User: The target is an ArnR1-like winged helix-turn-helix domain-containing protein from Nitrososphaerota.

Target sequence: MQREEKVRNRSKLDIIYDILASATGGVRKTHIMSRANLSSEQMNFYFNTLLHHSLLDAEKDSDDNLVYRTTQKGIKFLHCCAQIKSLIAPIVKVRTQGELLFL

Starting binder: SARARRRREAVEFGRDFADFLIDLYADDDGVTIEQTPEDDGFNVTITFPVAPNAVVDAEGEVVYDVDVPDVLASDGVPFRFRYRPRRRRRQ

Predicted complex (target, then binder):
């Protein structure tokens, strides 16, 4: 069964990239959700995955608010994701009715 | 030696990255992640499902099997990502 998905320009790697990039300076969870335009369910999935792989760390800011910061490992993964993203960005589709192929 | 240490670190990094991708795509049936060692790095190949009409050109060839440029590991030892669209043809 194919669930309703956004086949537009937003892959899982796009979302990972946005979260990791937005959190390099330390951000609150709500900022990550807003920046990455995520539902609570999506946020839980990506958040847990990023924390499990030590790509984000939780810390307290000067006001004792919980913030999340991209780790050094996360920065390295961010760069790898950026390269993969450029390769899996929407591939120009060849229409079967007389269109040229894009390489 | 420093070269040997950088190679081991690149292999470990590539494994960690592959494990992350496996978890990221665990619920996506058409996506596979494969990892292979290389002489000078670590290769991770990601296969994505593609729209059926994007897989085959007029000659029946796979259009999106594209080699990826080298990506430097944290210490400058290269490893490669390879994007390969997955064939979805019914035989």
């Amino acid at each position: 069964m194919q669930r309703e998905e956004k086949v537009r320009n937003r892959s899982k790697l796009d979302i990972i990239y946005d979260i990791l990039a937005s959190a390099t300076g330390g951000v609150r969870k709500t900022h990550i959700m807003s920046r990455a335009n995520l539902s609570s369910e999506q946020m839980n999935f990506y958040f847990n995955t990023l924390l499990h792989h030590s790509l984000l760390d939780a810390e307290k800011d000067s006001d004792d608010n919980l913030v999340y910061r991209t780790t050094q490992k996360g920065i390295k993964f961010l760069h790898c994701c950026a390269q993969i993203k450029s390769l899996i960005a929407p591939i120009v589709k060849v229409r079967t009715q007389g269109e040229l192929l894009f390489l | 030696s420093a070269r040997a240490r950088r190679r081991r670190e690149a292999v470990e990094f590539g494994r960690d990255f592959a494990d992350f991708l496996i978890d990221l795509y665990a619920d996506d049936d058409g996506v596979t992640i494969e990892q292979t060692p290389e002489d000078d790095g670590f290769n991770v190949t990601i296969t994505f499902p593609v729209a059926p009409n994007a897989v085959v050109d007029a000659e029946g060839e796979v259009v999106y099997d594209v080699d990826v440029p080298d990506v430097l590991a944290s210490d400058g030892v290269p490893f490669r990502f390879r994007y390969r669209p997955r064939r979805r043809r019914r035989q």

All structures and binding changes here are computed, not measured.

The first design changes the binder's Phe20 to Tyr, Tyr25 to Trp and Tyr83 to Ala. What happens?

Model: Phe20 nestles among the target's Ile16, Thr49, Leu50, His53, Leu55 and Phe77. Tyr25 rests on target Lys12, and Tyr83 grazes target Ile91. Predicted binding is far weaker, with no reliable pose. The largely nonpolar pocket may not accept a hydroxyl, though the other mutations could be responsible.

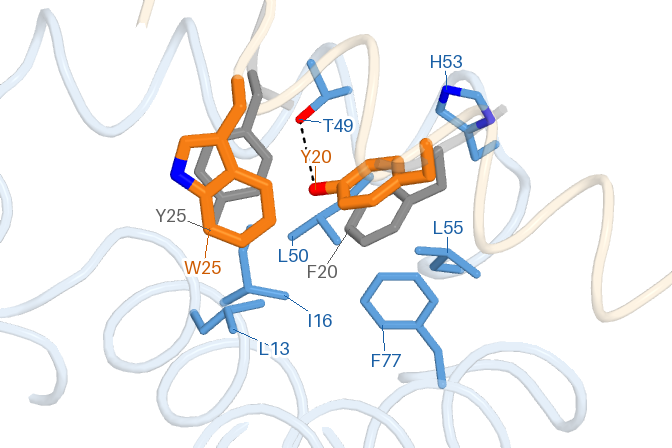
Phe20 to Tyr and Tyr25 to Trp near target Ile16, Leu50 and Phe77, with old side chains gray, new ones orange and target residues blue. Each close-up shows one of several predicted models, with close polar atoms joined by dashes; the text goes by what most predictions agree on, which may be fewer bonds.

User: What about Asp16 to Tyr with Asp19 to His?

Model: Asp16 forms a salt bridge with target Lys73, while Asp19 brushes target His53. The pair comes out far behind in the prediction and has no dependable placement. Tyrosine cannot supply the salt bridge, which may contribute.

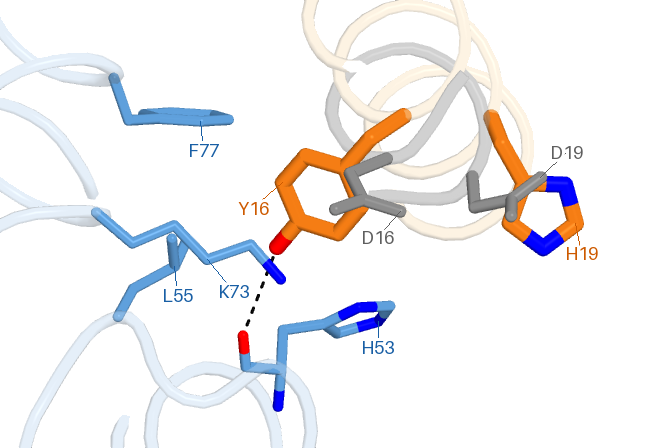
Asp16 to Tyr and Asp19 to His near target His53 and Lys73.

User: And Leu24 to Asp with Tyr64 to Ile?

Model: Leu24 packs against the target's Lys12, Ile16, Phe45 and Tyr46, with a backbone hydrogen bond to that lysine. Tyr64 has no steady contact. The modelled interaction gets much weaker, and the pose is uncertain. Burying a carboxylate among nonpolar side chains is probably costly.

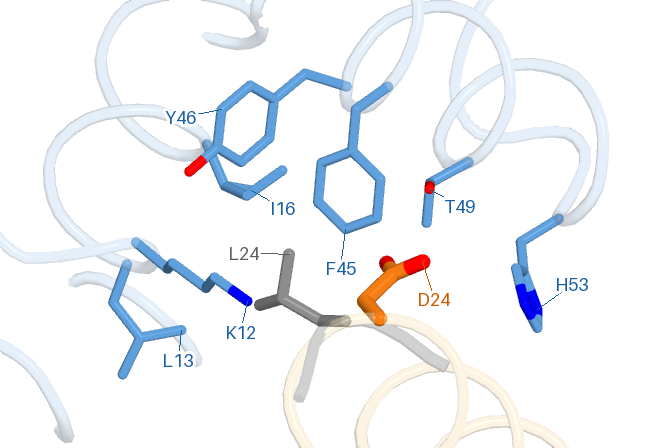
Leu24 to Asp, overlaid on the earlier pose, near target Ile16, Phe45 and Tyr46.

User: Next are Asp75 to Ile, Gly76 to Glu and Phe81 to Thr.

Model: Only Phe81 has steady contacts, with target Cys80 and Ile84. The combination is computed to be favorable and becomes the working design. In a shifted pose, Ile75 lies against the target's Ile84, Leu87 and Ile88, Glu76 skims that leucine, and Thr81 disengages. Binder Val77 and Phe79 reach target Ile84 and Cys80 respectively, while binder Val68 leaves target Leu87. Covering this hydrophobic helix face with isoleucine plausibly helps, but no mutation is isolated.

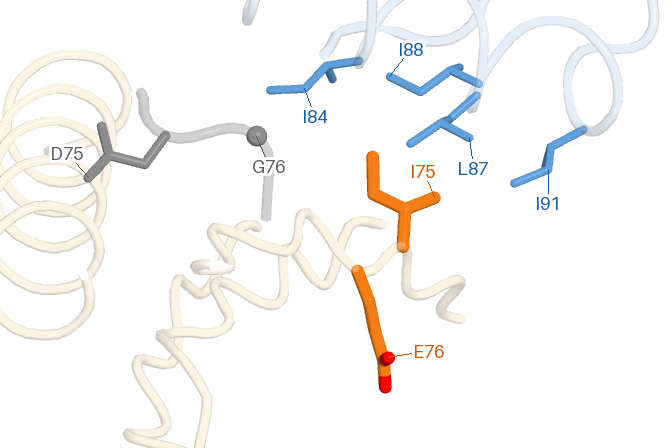
Asp75 to Ile and Gly76 to Glu near target Ile84, Leu87 and Ile88, with the old binder overlaid on the new pose.

User: How do Val31 to Gln and Phe48 to Val fare?

Model: Both original residues touch target Leu103, and Phe48 also meets target Ile88. These mutations are predicted to diminish binding sharply. The pose moves and neither replacement holds a contact. Glutamine may be too polar for this patch, and valine too short.

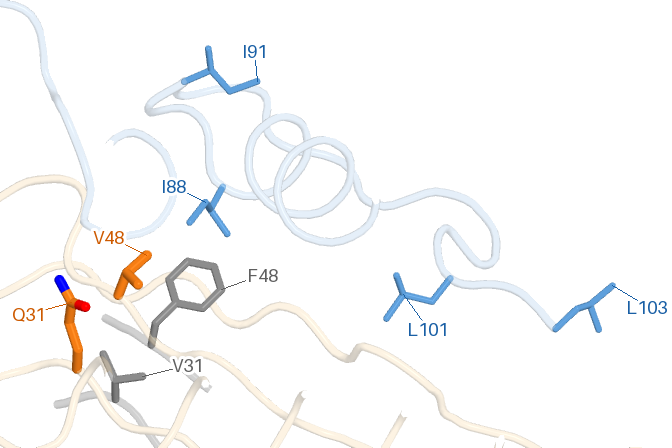
Phe48 to Val and Val31 to Gln near target Ile88 and Leu103.

User: Suppose we combine Leu24 to Gly, Val62 to Ile and Phe79 to Trp.

Model: Leu24 fills its site by target Ile16 and Tyr46, Val62 has no steady partner, and Phe79 covers target Cys80. Predicted binding is much weaker, without a trustworthy pose. Glycine removes the packing side chain and tends to destabilize helices, although the bulkier tryptophan could also interfere.

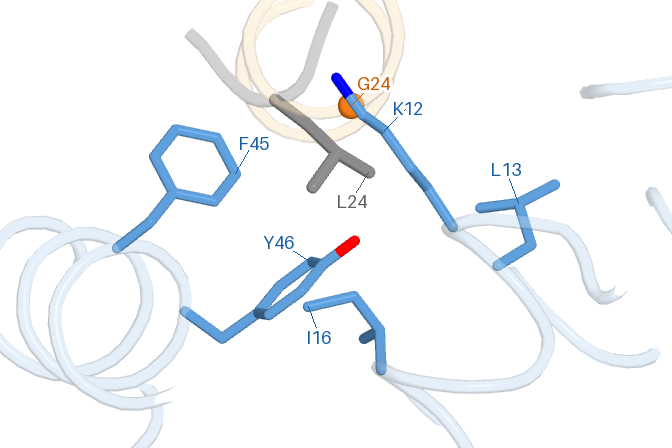
Leu24 to Gly, overlaid on the earlier pose, near target Lys12, Ile16 and Tyr46.

User: What do Asp28 to Pro and Glu61 to Ala do?

Model: Asp28, in a loop, makes a salt bridge with target Lys12, whereas Glu61 has no lasting contact. The change is computed to be strongly unfavorable. The binder shifts, and neither new residue engages the target. Proline may force an unsuitable loop shape.

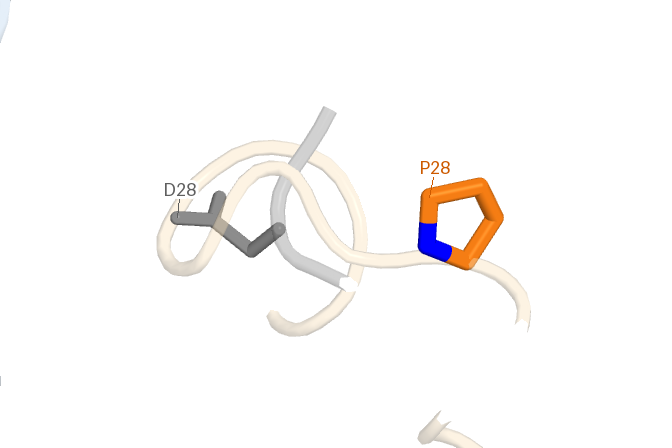
Asp28 to Pro, with the old binder overlaid on the new pose.

User: And Asp28 to Lys with Gln35 to Gly?

Model: This again replaces a partner of target Lys12, along with a strand residue lacking steady contacts. The pair comes out ahead in the prediction and is now the working design. The pose shifts, Lys28 only grazes target Lys12 and Phe102, Gly35 stays unengaged, and binder Phe20 loses target Leu50. These contacts don't explain the gain, but they suggest this salt bridge is dispensable.

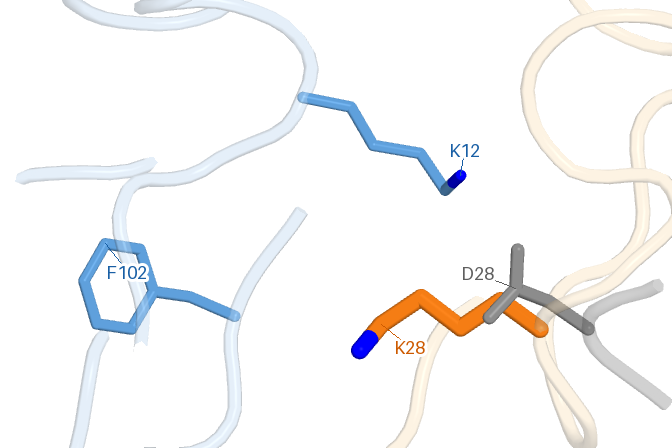
Asp28 to Lys near target Lys12 and Phe102.

User: What about Val55 to Thr and Glu61 to Asn?

Model: Neither strand residue steadily touches the target. Predicted binding is about the same, so the working design stays. The replacements make no contacts either, which probably explains the tolerance.

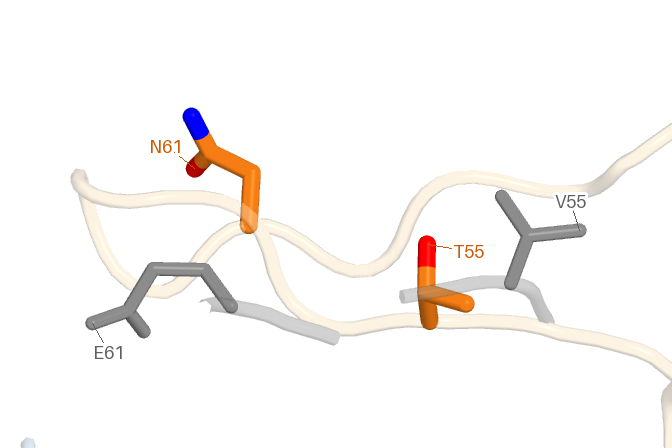
Val55 to Thr and Glu61 to Asn on the binder.

User: Then Ile33 to Val with Phe79 to Val?

Model: Ile33 has no steady contact, while Phe79 leans on target Cys80. The modelled interaction gets weaker. Neither valine engages the target, and as the pose shifts, binder Val31 loses target Leu103. Position 79 may need a longer side chain to reach its partner.

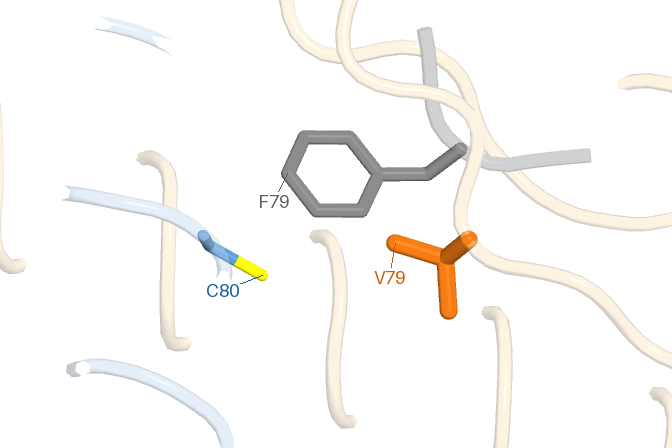
Phe79 to Val near target Cys80.

User: How about Leu21 to Ile, Leu24 to Arg and Ala51 to Met?

Model: Leu21 and Ala51 lightly touch target Ile84 and Leu101 respectively, and Leu24 packs on target Lys12, Ile16 and Tyr46. The design falls far behind in the prediction, with no credible pose. Aspartate, glycine and arginine at position 24 all accompany large losses, suggesting a need for hydrophobic packing, though none appears alone.

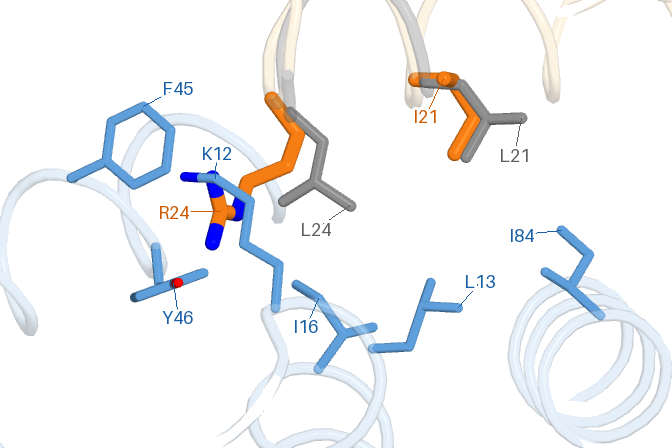
Leu24 to Arg and Leu21 to Ile, overlaid on the earlier pose, near target Ile16, Tyr46 and Ile84.

User: What happens with Phe13 to Asp and Pro52 to Ala?

Model: Phe13 lies across the target's Lys76, Phe77 and Cys80, and Pro52 has no steady partner. The modelled interaction is essentially unchanged, and neither mutation is kept. Asp13 forms a salt bridge with target Lys76, while binder Asp16 and Phe20 pick up target Phe77 and Leu50 respectively. These gains may offset the lost ring.

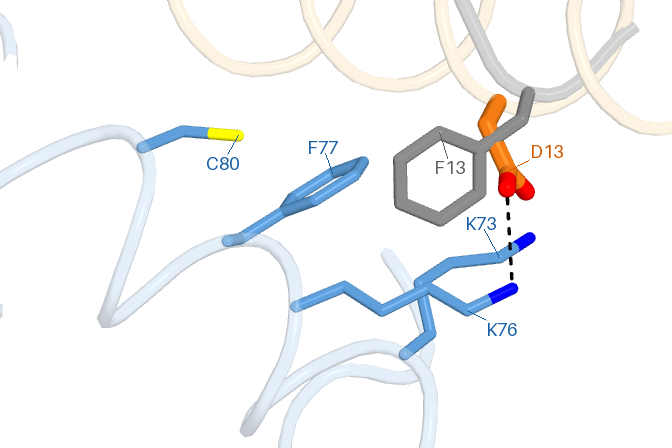
Phe13 to Asp near target Lys76, Phe77 and Cys80.

User: And Phe13 to Asp with Val68 to Pro and Tyr83 to Phe?

Model: Phe13 starts with the same partners, and the two loop residues now have no steady ones. The design comes out level in the prediction and is set aside. Asp13 again pairs with target Lys76. The pose shifts, with binder Phe20 gaining target Leu50 and binder Asp16 no longer packing on target Lys73. Position 13 seems to accept either aromatic packing or charge pairing.

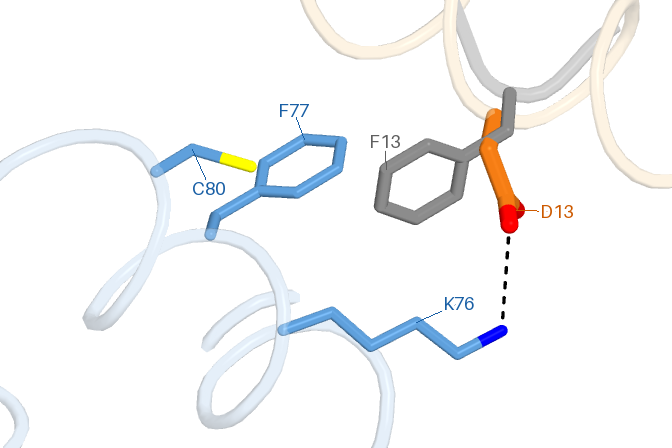
Phe13 to Asp beside target Lys76, Phe77 and Cys80.

User: Next come Leu21 to Tyr, Asp23 to His and Lys28 to Glu.

Model: Leu21 brushes target Ile84, Asp23 hydrogen-bonds to target His53, and Lys28 skims target Lys12 and Phe102. Together they are predicted to diminish binding greatly. Tyr21 packs on target Leu13 and Ile84, His23 trades the hydrogen bond for contact with target Thr49, and Glu28 restores a salt bridge to target Lys12. But the binder shifts: its Tyr25 and Val31 leave target Leu103, and its Asp16 stops packing on target Lys73. The losses apparently outweigh the new contacts.

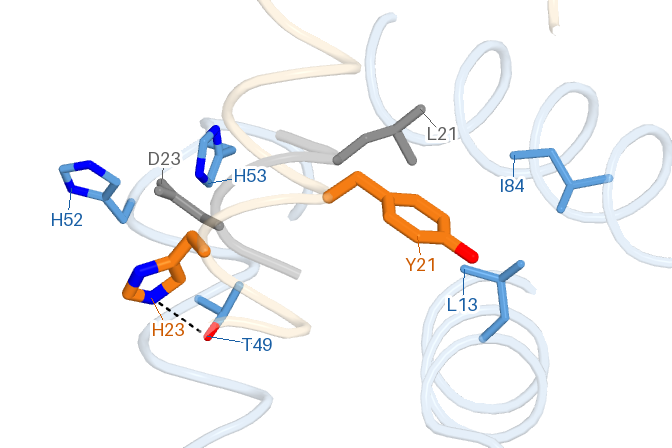
Asp23 to His and Leu21 to Tyr near target Leu13, Thr49, His53 and Ile84.

User: What of Phe17 to Trp with Phe79 to Asp?

Model: Phe17 sits against the target's Phe77, Cys80 and Ile84, and Phe79 shares that cysteine. The pair is computed to be very unfavorable. The binder adopts a different pose, where Trp17 adds target Cys81 and Asp79 makes no steady contact. As with valine at 79, lost packing may matter, or the larger ring at 17 may displace the binder.

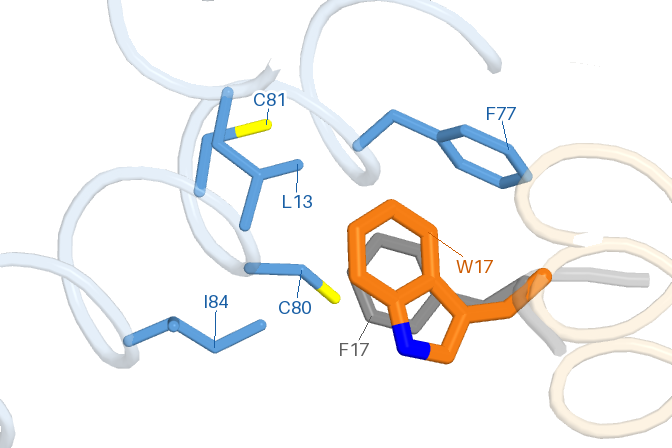
Phe17 to Trp near target Phe77, Cys80, Cys81 and Ile84.

User: And Ile22 to Arg, Pro37 to Glu and Tyr64 to Glu?

Model: None has a steady target contact. Predicted binding hardly changes, and the working design stands. The new charges remain unengaged, probably because they lie outside the interface.

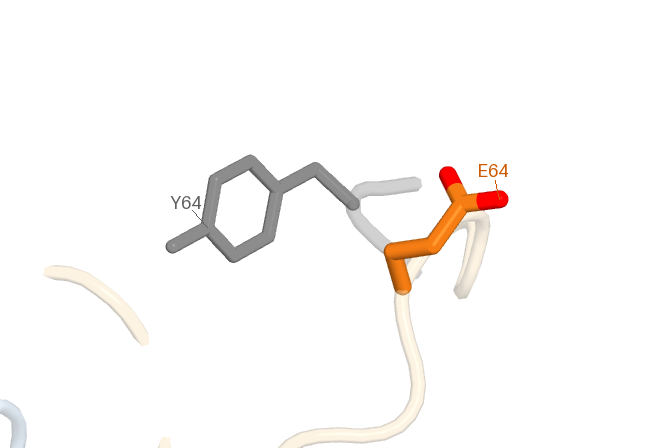
Tyr64 to Glu, with the old binder overlaid on the new pose.

User: How do Phe20 to Leu and Tyr25 to Phe compare?

Model: Phe20 contacts the target's Ile16, Thr49, His53, Leu55 and Phe77, while Tyr25 touches target Lys12 and Leu103. This design comes out behind in the prediction. Leu20 no longer reaches target Ile16 or Thr49, whereas Phe25 keeps its partners and adds target Leu13. An underfilled pocket at position 20 is the likelier cause.

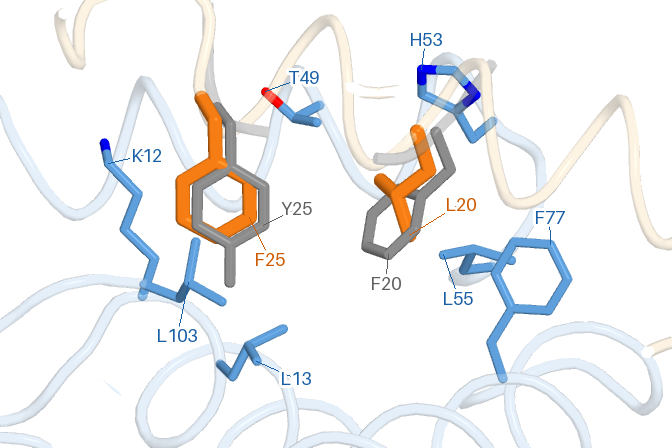
Phe20 to Leu and Tyr25 to Phe near target Lys12, Leu13, Thr49 and Phe77.

User: What about Leu21 to Met with Pro52 to Asn?

Model: Leu21 just reaches target Ile84, and Pro52 has no stable contact. The modelled interaction stays about as strong, so neither is adopted. Met21 packs on target Leu13, Asn52 grazes target Arg95 and Thr96, and binder Pro49 meets target Phe102. These additions seem to contribute little overall.

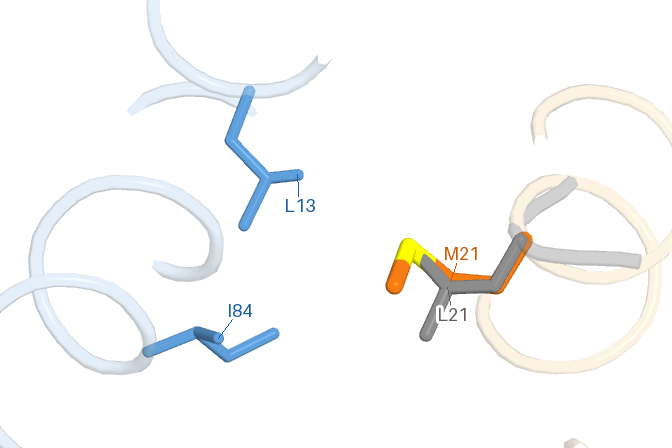
Leu21 to Met near target Leu13 and Ile84.

User: Which design is best overall, and what does this target want?

Model: The best is the working design, carrying Asp28 to Lys, Gln35 to Gly, Asp75 to Ile, Gly76 to Glu and Phe81 to Thr. Its predicted binding is far stronger than the starting binder's, and its interface is modelled with confidence.

Final sequence: SARARRRREAVEFGRDFADFLIDLYADKDGVTIEGTPEDDGFNVTITFPVAPNAVVDAEGEVVYDVDVPDVLASIEVPFRTRYRPRRRRRQ

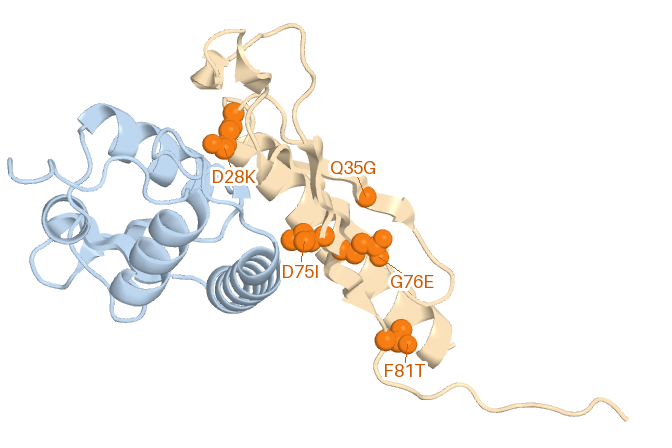
The final complex, with the target pale blue, the binder pale orange and side chains that differ from the start as orange spheres.

The predictions favor a broad hydrophobic interface. On the binder's first helix, that means phenylalanine at 17 against target Phe77, Cys80 and Ile84, phenylalanine at 20 in the pocket by target Ile16 and Leu55, and leucine at 24 against target Ile16 and Tyr46. The binder's Ile46, Ile75, Val77 and Phe79 extend this cover along the target helix from Cys80 to Ile88, while its Tyr25, Val31 and Phe48 meet target Leu103.

The favored design also keeps polar pairs: binder Asp16 with target Lys73, binder Asp23 with target His53, and binder Asp27 with target Lys12. Binder position 13 takes phenylalanine or aspartate, and position 28 need not be acidic.

Although the mutations come in groups, the predictions argue against charge or glycine at binder position 24, smaller side chains at 20, 48 or 79, added bulk at 17 or 20, and proline at 28. They favor preserving the fit of the whole hydrophobic surface over adding a contact that may disturb it.